Scientist: The target is endoribonuclease YbeY from Mycoplasma, with this sequence: MHLSILNPLSYPLPPTLYDRLEVIYAHLKERFLIPDCEVELAIVHEEEIRRLNATYRNQDKVTDVLSFPVKTESHESFLGAIYFCYSEVINRNEDFLSGFCYLFIHSFLHLLGYEHSEEMFSLQDEIFSKFF

The starting design is a 93-residue minibinder: SAERVERAMEALLEAVRRFDLPGSFFLRALLKKHRDSLSEERQREMREVLAEFKARVGAIGSDEYLEHRLRNAAKQDPELAEIARFLDIRVYN

Folding the sequences together gives this model.
């Protein structure tokens, strides 16, 4: 299944981004045994992600990524949504492609139910190192 | 609980009409988790709105999309926050 990225503001993206994300996505599905998952991706303006962060996390500030998991008790095919702040990916990373993919892995682990911990960060770094 | 599902569905359809990205995702989640509390006609309506959403976003253009989003940026939306809690959606960064 191919990833779909909503880019309503037509932010410029690296031409190889989709291919790199698809390879990482395939690895994640195999590693975590979730072949029929669904993830929605969107790239948003900093004011929009600020509003989302304030509304859903009570933090009135810009962030680089937000993850919205669907918590289920059964084997559902729908996993959640990930929103990336374009300007923050640019500002916080030397390279957009690797920065975006790093955040994708980070956010995917949140959709799986990982919370910030040494375990999560080690797993994120391990997976990232396979592709960068 | 059926009434709560119907109220959530109505609020989310309005959010999707104004291009609220969490709205489209929350509508998918509502349908996946609570479709049995909705008539088949309502389920069909929700699927049609979701199927058209991506095309509508592409068709409207960047400037108009941004205006829709920024127009609502200062508005408090406690109903959408309550719907997220109803759907058991915990947001992470």
């Amino acid at each position: 299944m191919h990833l779909s990225i909503l880019n309503p503001l037509s932010y410029p993206l690296p031409p190889t981004l989709y291919d790199r994300l698809e390879v990482i996505y395939a690895h994640l599905k195999e590693r975590f045994l979730i072949p029929d998952c669904e993830v929605e991706l969107a790239i948003v303006h900093e004011e929009e992600i600020r509003r989302l962060n304030a509304t859903y996390r009570n933090q009135d500030k810009v962030t680089d990524v937000l993850s919205f998991p669907v918590k289920t008790e059964s084997h559902e095919s729908f996993l959640g949504a990930i929103y990336f702040c374009y300007s923050e990916v640019i500002n916080r990373n030397e390279d957009f492609l690797s920065g975006f993919c790093y955040l994708f892995i980070h956010s995917f682990l949140h959709l799986l139910g990982y919370e910030h911990s040494e375990e999560m960060f080690s797993l994120q770094d391990e997976i990232f190192s396979k592709f960068f | 609980s059926a009434e709560r599902v119907e109220r959530a569905m109505e609020a989310l359809l309005e959010a999707v009409r104004r291009f609220d990205l969490p709205g489209s995702f929350f509508l998918r989640a509502l349908l996946k988790k609570h479709r049995d509390s909705l008539s088949e006609e309502r389920q069909r309506e929700m699927r049609e709105v979701l199927a058209e959403f991506k095309a509508r976003v592409g068709a409207i253009g960047s400037d108009e999309y941004l205006e829709h989003r920024l127009r609502n940026a200062a508005k408090q939306d406690p109903e959408l926050a309550e719907i997220a809690r109803f759907l058991d959606i915990r947001v992470y960064n």

How does it sit?

Colleague: All structures and binding changes here are computed, and none is confirmed by measurement. The binder's second helix lays Phe25 against target Phe68, Val70, Phe78, Gly80 and Ala81, and Phe26 against target Tyr56 and Phe68. Its fourth helix covers target Pro8, Leu9, His45 and Glu48. In its tail, Tyr92 pairs backbones with target Ser67 and rests on Pro69, His110 and Glu115. Each trial is compared with the reference, the best design so far.

Scientist: Is L21H/F25Q/A73E/Y92S worse at binding than the starting design?

Colleague: Yes, predicted far worse, with no reliable placement on the target. Polar side chains replace binder Leu21, which lies on target Tyr83, and the aromatics Phe25 and Tyr92. Lost hydrophobic packing is a plausible cause.

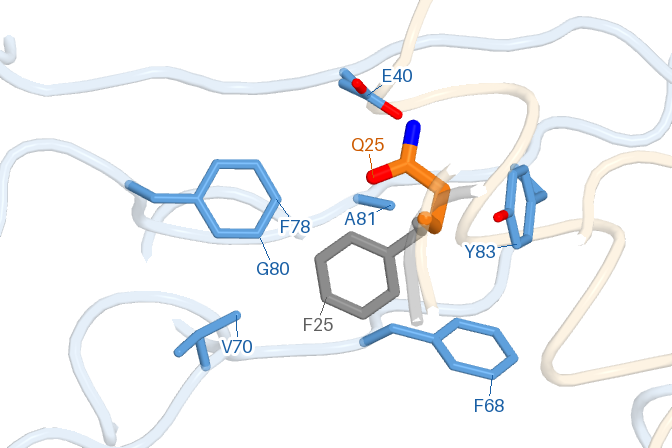
F25Q overlaid on the earlier pose near target Phe68, Val70 and Phe78, with the old side chain gray, the new orange and target residues blue. Here and below, any dashes link polar atoms that lie close in one sampled model; the description keeps to bonds found in a majority of the models.

Scientist: Verdict on K32R/K33Q/V57T/L66A?

Colleague: Highly detrimental in the prediction, and the pose is uncertain. Binder Val57 and Leu66 cover target Pro8 and Leu9 respectively, so polar threonine and small alanine may weaken that patch. Binder Lys32's salt bridge to target Glu76 could also be disturbed.

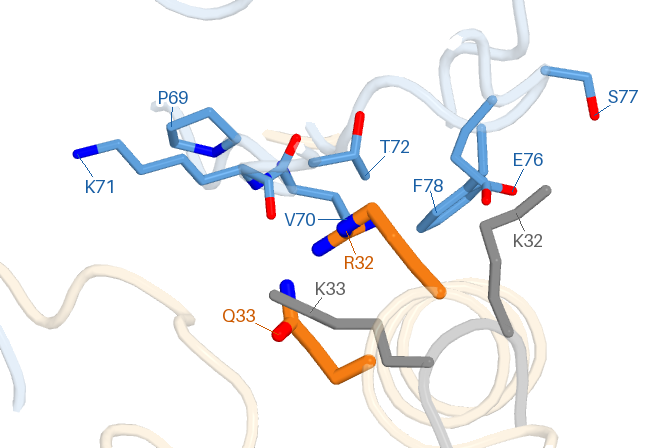
K32R/K33Q overlaid on the earlier pose near target Lys71, Glu76 and Phe78.

Scientist: What does D20Q/F25H/L70I/N93Y do to affinity?

Colleague: It greatly reduces predicted affinity, leaving no dependable pose. Neutral glutamine cannot replace binder Asp20's salt bridge with target Arg51, and histidine probably suits Phe25's greasy surroundings poorly.

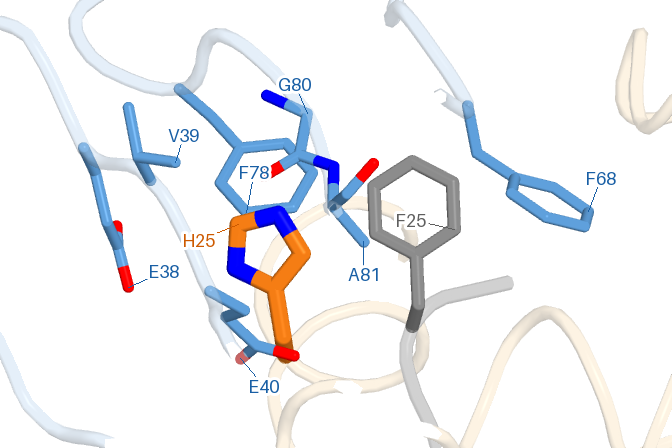
F25H overlaid on the earlier pose near target Phe68, Phe78 and Ala81.

Scientist: Is R69I/D77N harmful or helpful?

Colleague: Helpful, by prediction, and it becomes the reference. Binder Arg69, in the fourth helix, forms a salt bridge with target Glu48 but sits near the positive Arg51. Isoleucine packs against target His45 and Glu48 without that repulsion, which may outweigh the lost bridge. Position 77 only grazes target Thr55 either way, though its contribution isn't separated.

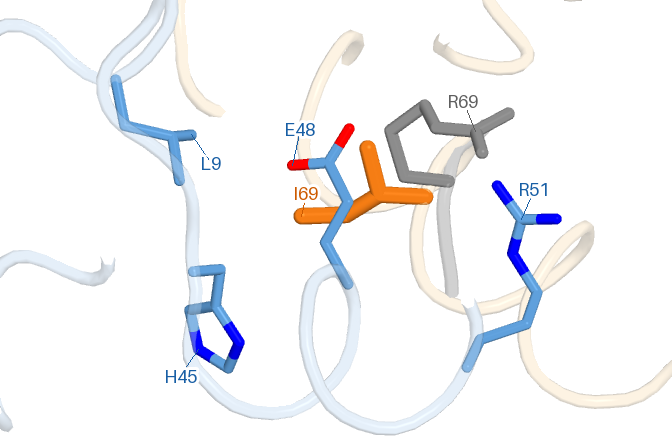
R69I beside target His45, Glu48 and Arg51.

Scientist: Does A29R/K32E/K54R/A84L bind worse than the reference?

Colleague: Yes, far worse in the model. Binder Arg29 gains a hydrogen bond to target Lys71's backbone, and Arg54 a salt bridge to target Glu40. But reversing the charge at binder position 32 forfeits target Glu76 and Phe78, and Phe25 slips off target Phe68 and Gly80. The new polar contacts apparently cannot compensate.

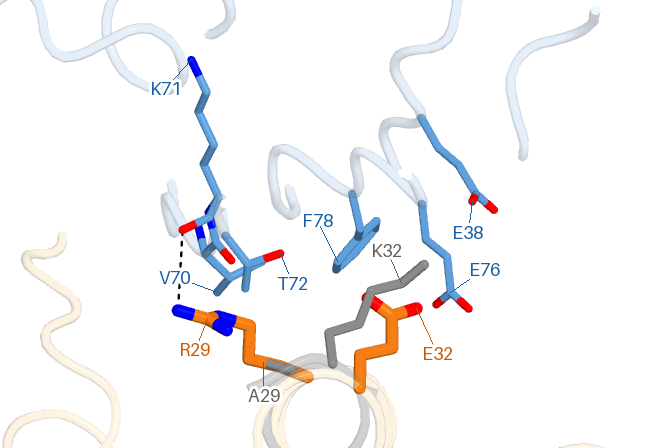
K32E/A29R near target Lys71, Glu76 and Phe78.

Scientist: Your verdict on F25D/Y92F?

Colleague: Strongly detrimental, as computed, with no convincing docking. Aspartate puts a charge into the hydrophobic patch that binder Phe25 fills, which is probably costly. Y92F removes only a hydroxyl, but cannot be judged separately.

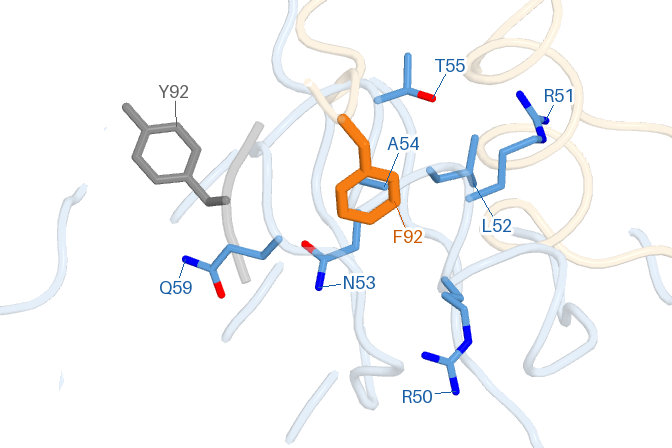
Y92F overlaid on the earlier pose, with target Arg51, Leu52 and Thr55.

Scientist: How does F26W/V57I/N72Y/Y92N affect affinity?

Colleague: The expected affinity falls sharply, and the binder's position is unresolved. Asparagine lacks the ring that binder Tyr92 lays on target Pro69 and His110. The other mutations all add bulk, so crowding is also possible.

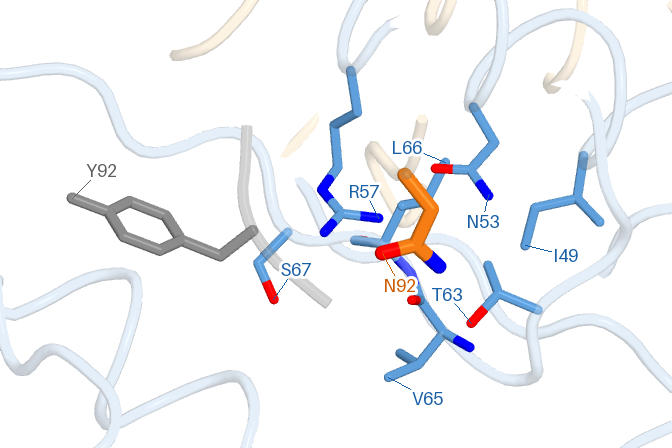
Y92N overlaid on the earlier pose near target Arg57, Leu66 and Ser67.

Scientist: Would L21I/F26L/Y65N/A73Y hurt or help?

Colleague: It is predicted to hurt badly. Binder Leu26 hardly reaches target Tyr56 and no longer packs on Phe68, while Asn65 gives up Tyr65's hold on target Pro8, Leu9 and Glu48. Binder Ile21 and Tyr73 find new packing, but seemingly too little to replace those rings.

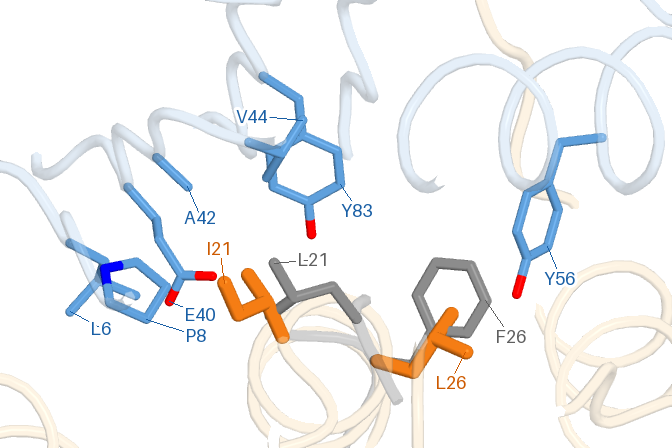
L21I/F26L near target Pro8, Tyr56 and Tyr83.

Scientist: Is L21V/F26N/K32L/F53I a weaker binder than the reference?

Colleague: Yes, much weaker by prediction, without a trustworthy pose. Asparagine is a small, polar substitute for binder Phe26 against target Tyr56 and Phe68. That is one plausible cause among the four mutations.

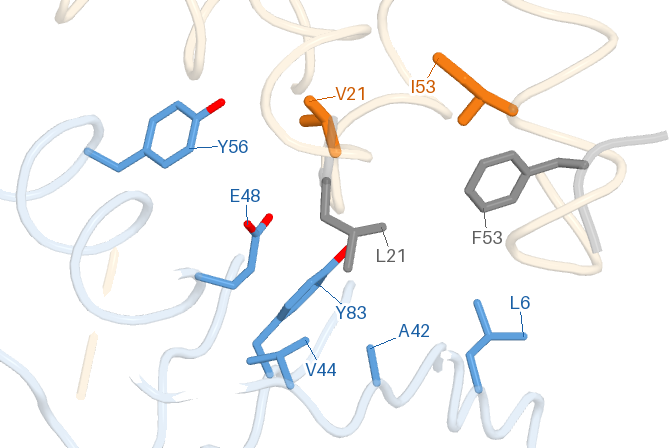
L21V/F53I near target Leu6, Ala42 and Tyr83.

Scientist: What's the verdict on S24Y/K33T/I69K/R90H?

Colleague: Detrimental, the model says. Binder Lys69 restores the salt bridge to target Glu48, but also the positive charge near Arg51, consistent with an uncharged residue suiting this spot. The binder also loses its salt bridges from Arg90 to target Glu115 and from Asp20 to target Arg51, although others form elsewhere.

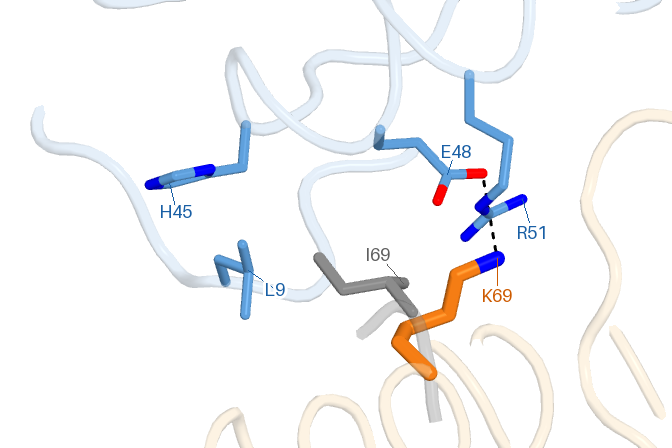
I69K beside target His45, Glu48 and Arg51.

Scientist: What happens to affinity with D20E/F26Y/F53L/Y65M?

Colleague: The computed affinity drops steeply, and no clear pose emerges. Binder position 26 gains a hydroxyl near target Tyr56 and Phe68, and position 65 loses the ring covering target Pro8 and Leu9. Either might matter, but the contacts cannot settle it.

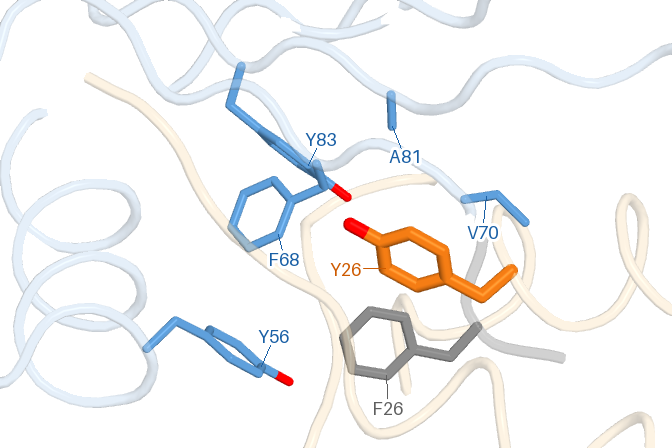
F26Y near target Tyr56, Phe68 and Val70.

Scientist: Is P22A/K32L/E82A/N93G helpful or harmful?

Colleague: Helpful in the prediction, so this is the new reference. Binder Leu32 keeps packing on target Phe78 without the Glu76 salt bridge. Gly93 loses target Arg57, but its backbone bonds to His110 as well as His106. Ala22 packs less than proline did, and position 82 stays out of contact. Binder Leu21 regains a backbone hydrogen bond to target Tyr83, and Ala81 meets target Thr55. Smaller residues may let the binder settle better, but no mutation is isolated.

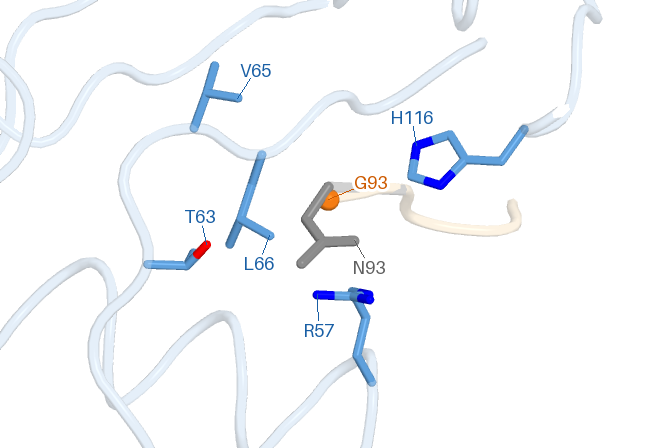
N93G near target Arg57, Leu66 and His116.

Scientist: Does A22R/F25H/A29E/I69V fall below the reference?

Colleague: Yes, far below in predicted binding, and its placement is doubtful. Histidine again replaces binder Phe25, while charges arrive on the same helix, near target Tyr56 and Val70. Both changes probably suit that hydrophobic surface poorly.

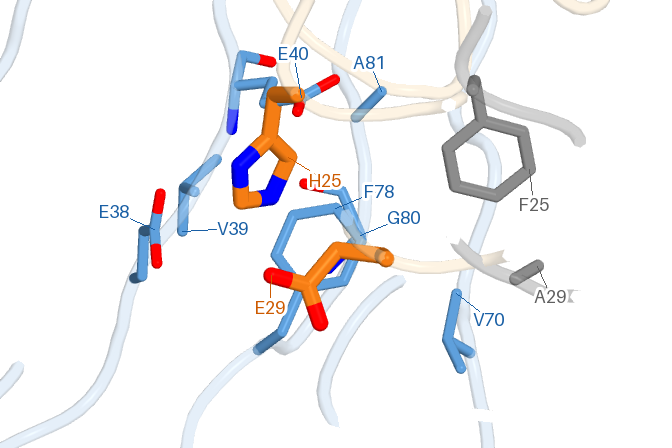
F25H/A29E overlaid on the earlier pose near target Val70, Phe78 and Ala81.

Scientist: And the verdict on D20E/L21R?

Colleague: Detrimental, as modelled. Binder Glu20 keeps the salt bridge with target Arg51. Arg21 adds one with target Glu48, but loses leucine's packing on target Ala42 and the backbone bond to Tyr83. Partly burying a charge may cost more than the bridge returns.

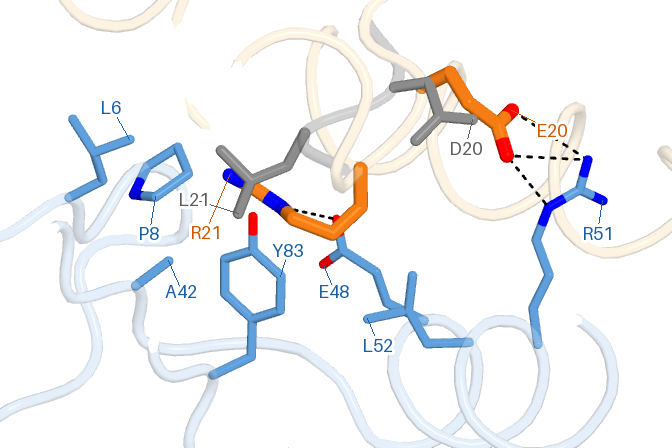
L21R/D20E near target Glu48, Arg51 and Tyr83.

Scientist: What does L21P/F26W/I69M/L70Q do to affinity?

Colleague: It leaves predicted affinity about the same, and the reference stays. Binder Trp26 keeps target Tyr56 and Phe68 and adds a hydrogen bond to Tyr56. Met69 packs like isoleucine, and Pro21 keeps the backbone bond to target Tyr83. Gln70 lets go of target Glu47, so gains and losses may cancel. Tryptophan at 26 can evidently be accommodated, despite the earlier trial containing it.

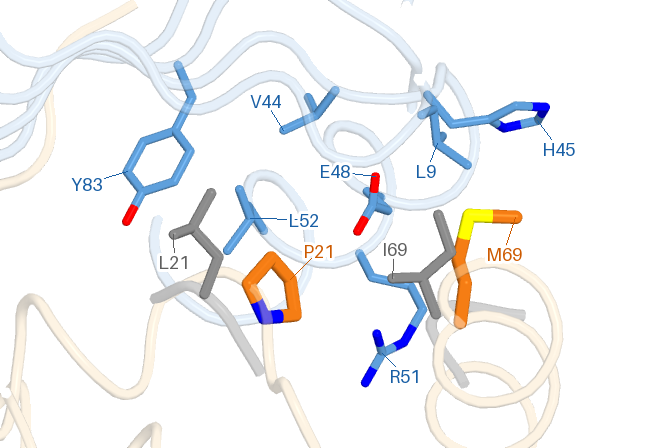
L21P/I69M near target His45, Glu48, Leu52 and Tyr83.

Scientist: Does F25Y/I89M harm or help?

Colleague: It harms predicted binding greatly. Binder Tyr25 keeps most of phenylalanine's packing and hydrogen-bonds to the backbone of target Phe68 and Pro69, but loses Gly80. Met89, in the tail, reaches target Val70. The contacts don't explain so large a drop. The hydroxyl may fit poorly, or methionine may contribute.

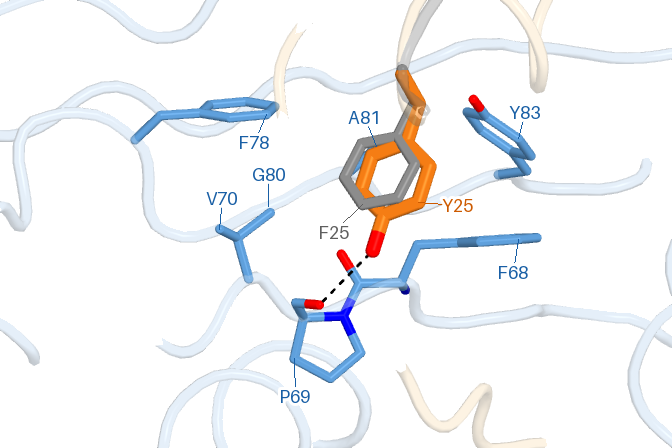
F25Y among target Phe68, Pro69, Phe78 and Gly80.

Scientist: Is F25R/A29N/L80M/Y92L worse than the reference?

Colleague: Yes, predicted far worse, with no credible binding arrangement. Arginine brings a charge to binder Phe25's hydrophobic site, and leucine removes Tyr92's ring from target Pro69 and His110. Either could be responsible.

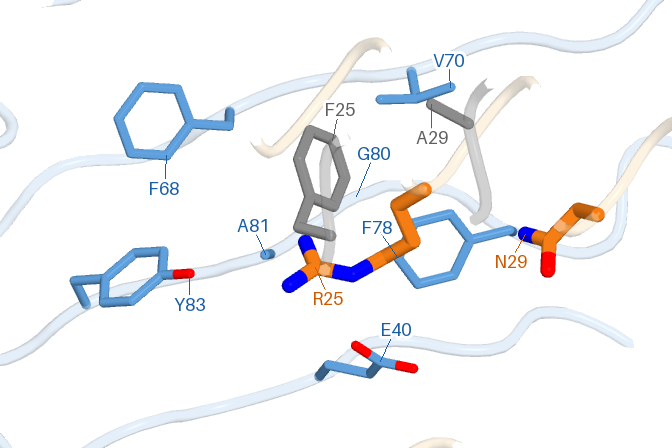
F25R/A29N overlaid on the earlier pose near target Phe68, Val70 and Phe78.

Scientist: Which design is best overall?

Colleague: The one combining R69I/D77N with P22A/K32L/E82A/N93G. It is predicted to bind far better than the start, with a confidently modelled interface. Its sequence is: SAERVERAMEALLEAVRRFDLAGSFFLRALLLKHRDSLSEERQREMREVLAEFKARVGAIGSDEYLEHILRNAAKQNPELAAIARFLDIRVYG

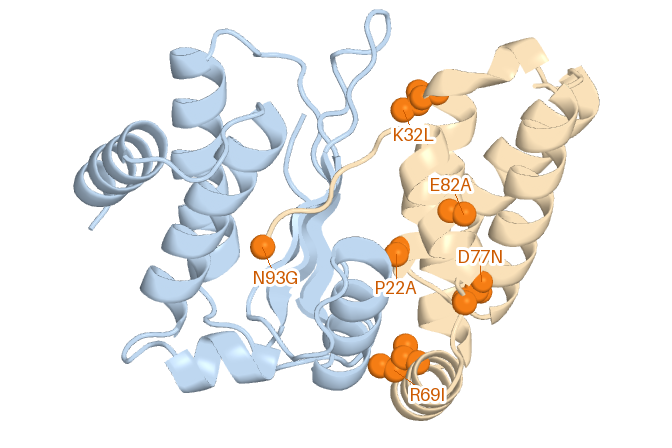
The final complex, with the target pale blue, the binder pale orange and side chains that differ from the start as orange spheres.

Scientist: So what does this target want from a binder?

Colleague: The predictions favor phenylalanine at binder position 25, against target Phe68, Val70 and Phe78, and Tyr92 in the tail, over target Pro69 and His110. Every variant replacing either fares far worse, though always alongside other mutations. They also favor phenylalanine or possibly tryptophan at 26 against target Tyr56, and Val57, Tyr65 and Leu66 around target Pro8 and Leu9.

Uncharged, hydrophobic side chains appear to suit binder positions 21 and 69, and the best design also has leucine at 32 and small residues at 22 and 93. It keeps salt bridges from binder Asp20, Arg28 and Arg90. The predictions argue against polar or charged residues at 25, positive charge at 69 beside target Arg51, and trading hydrophobic packing for an extra salt bridge.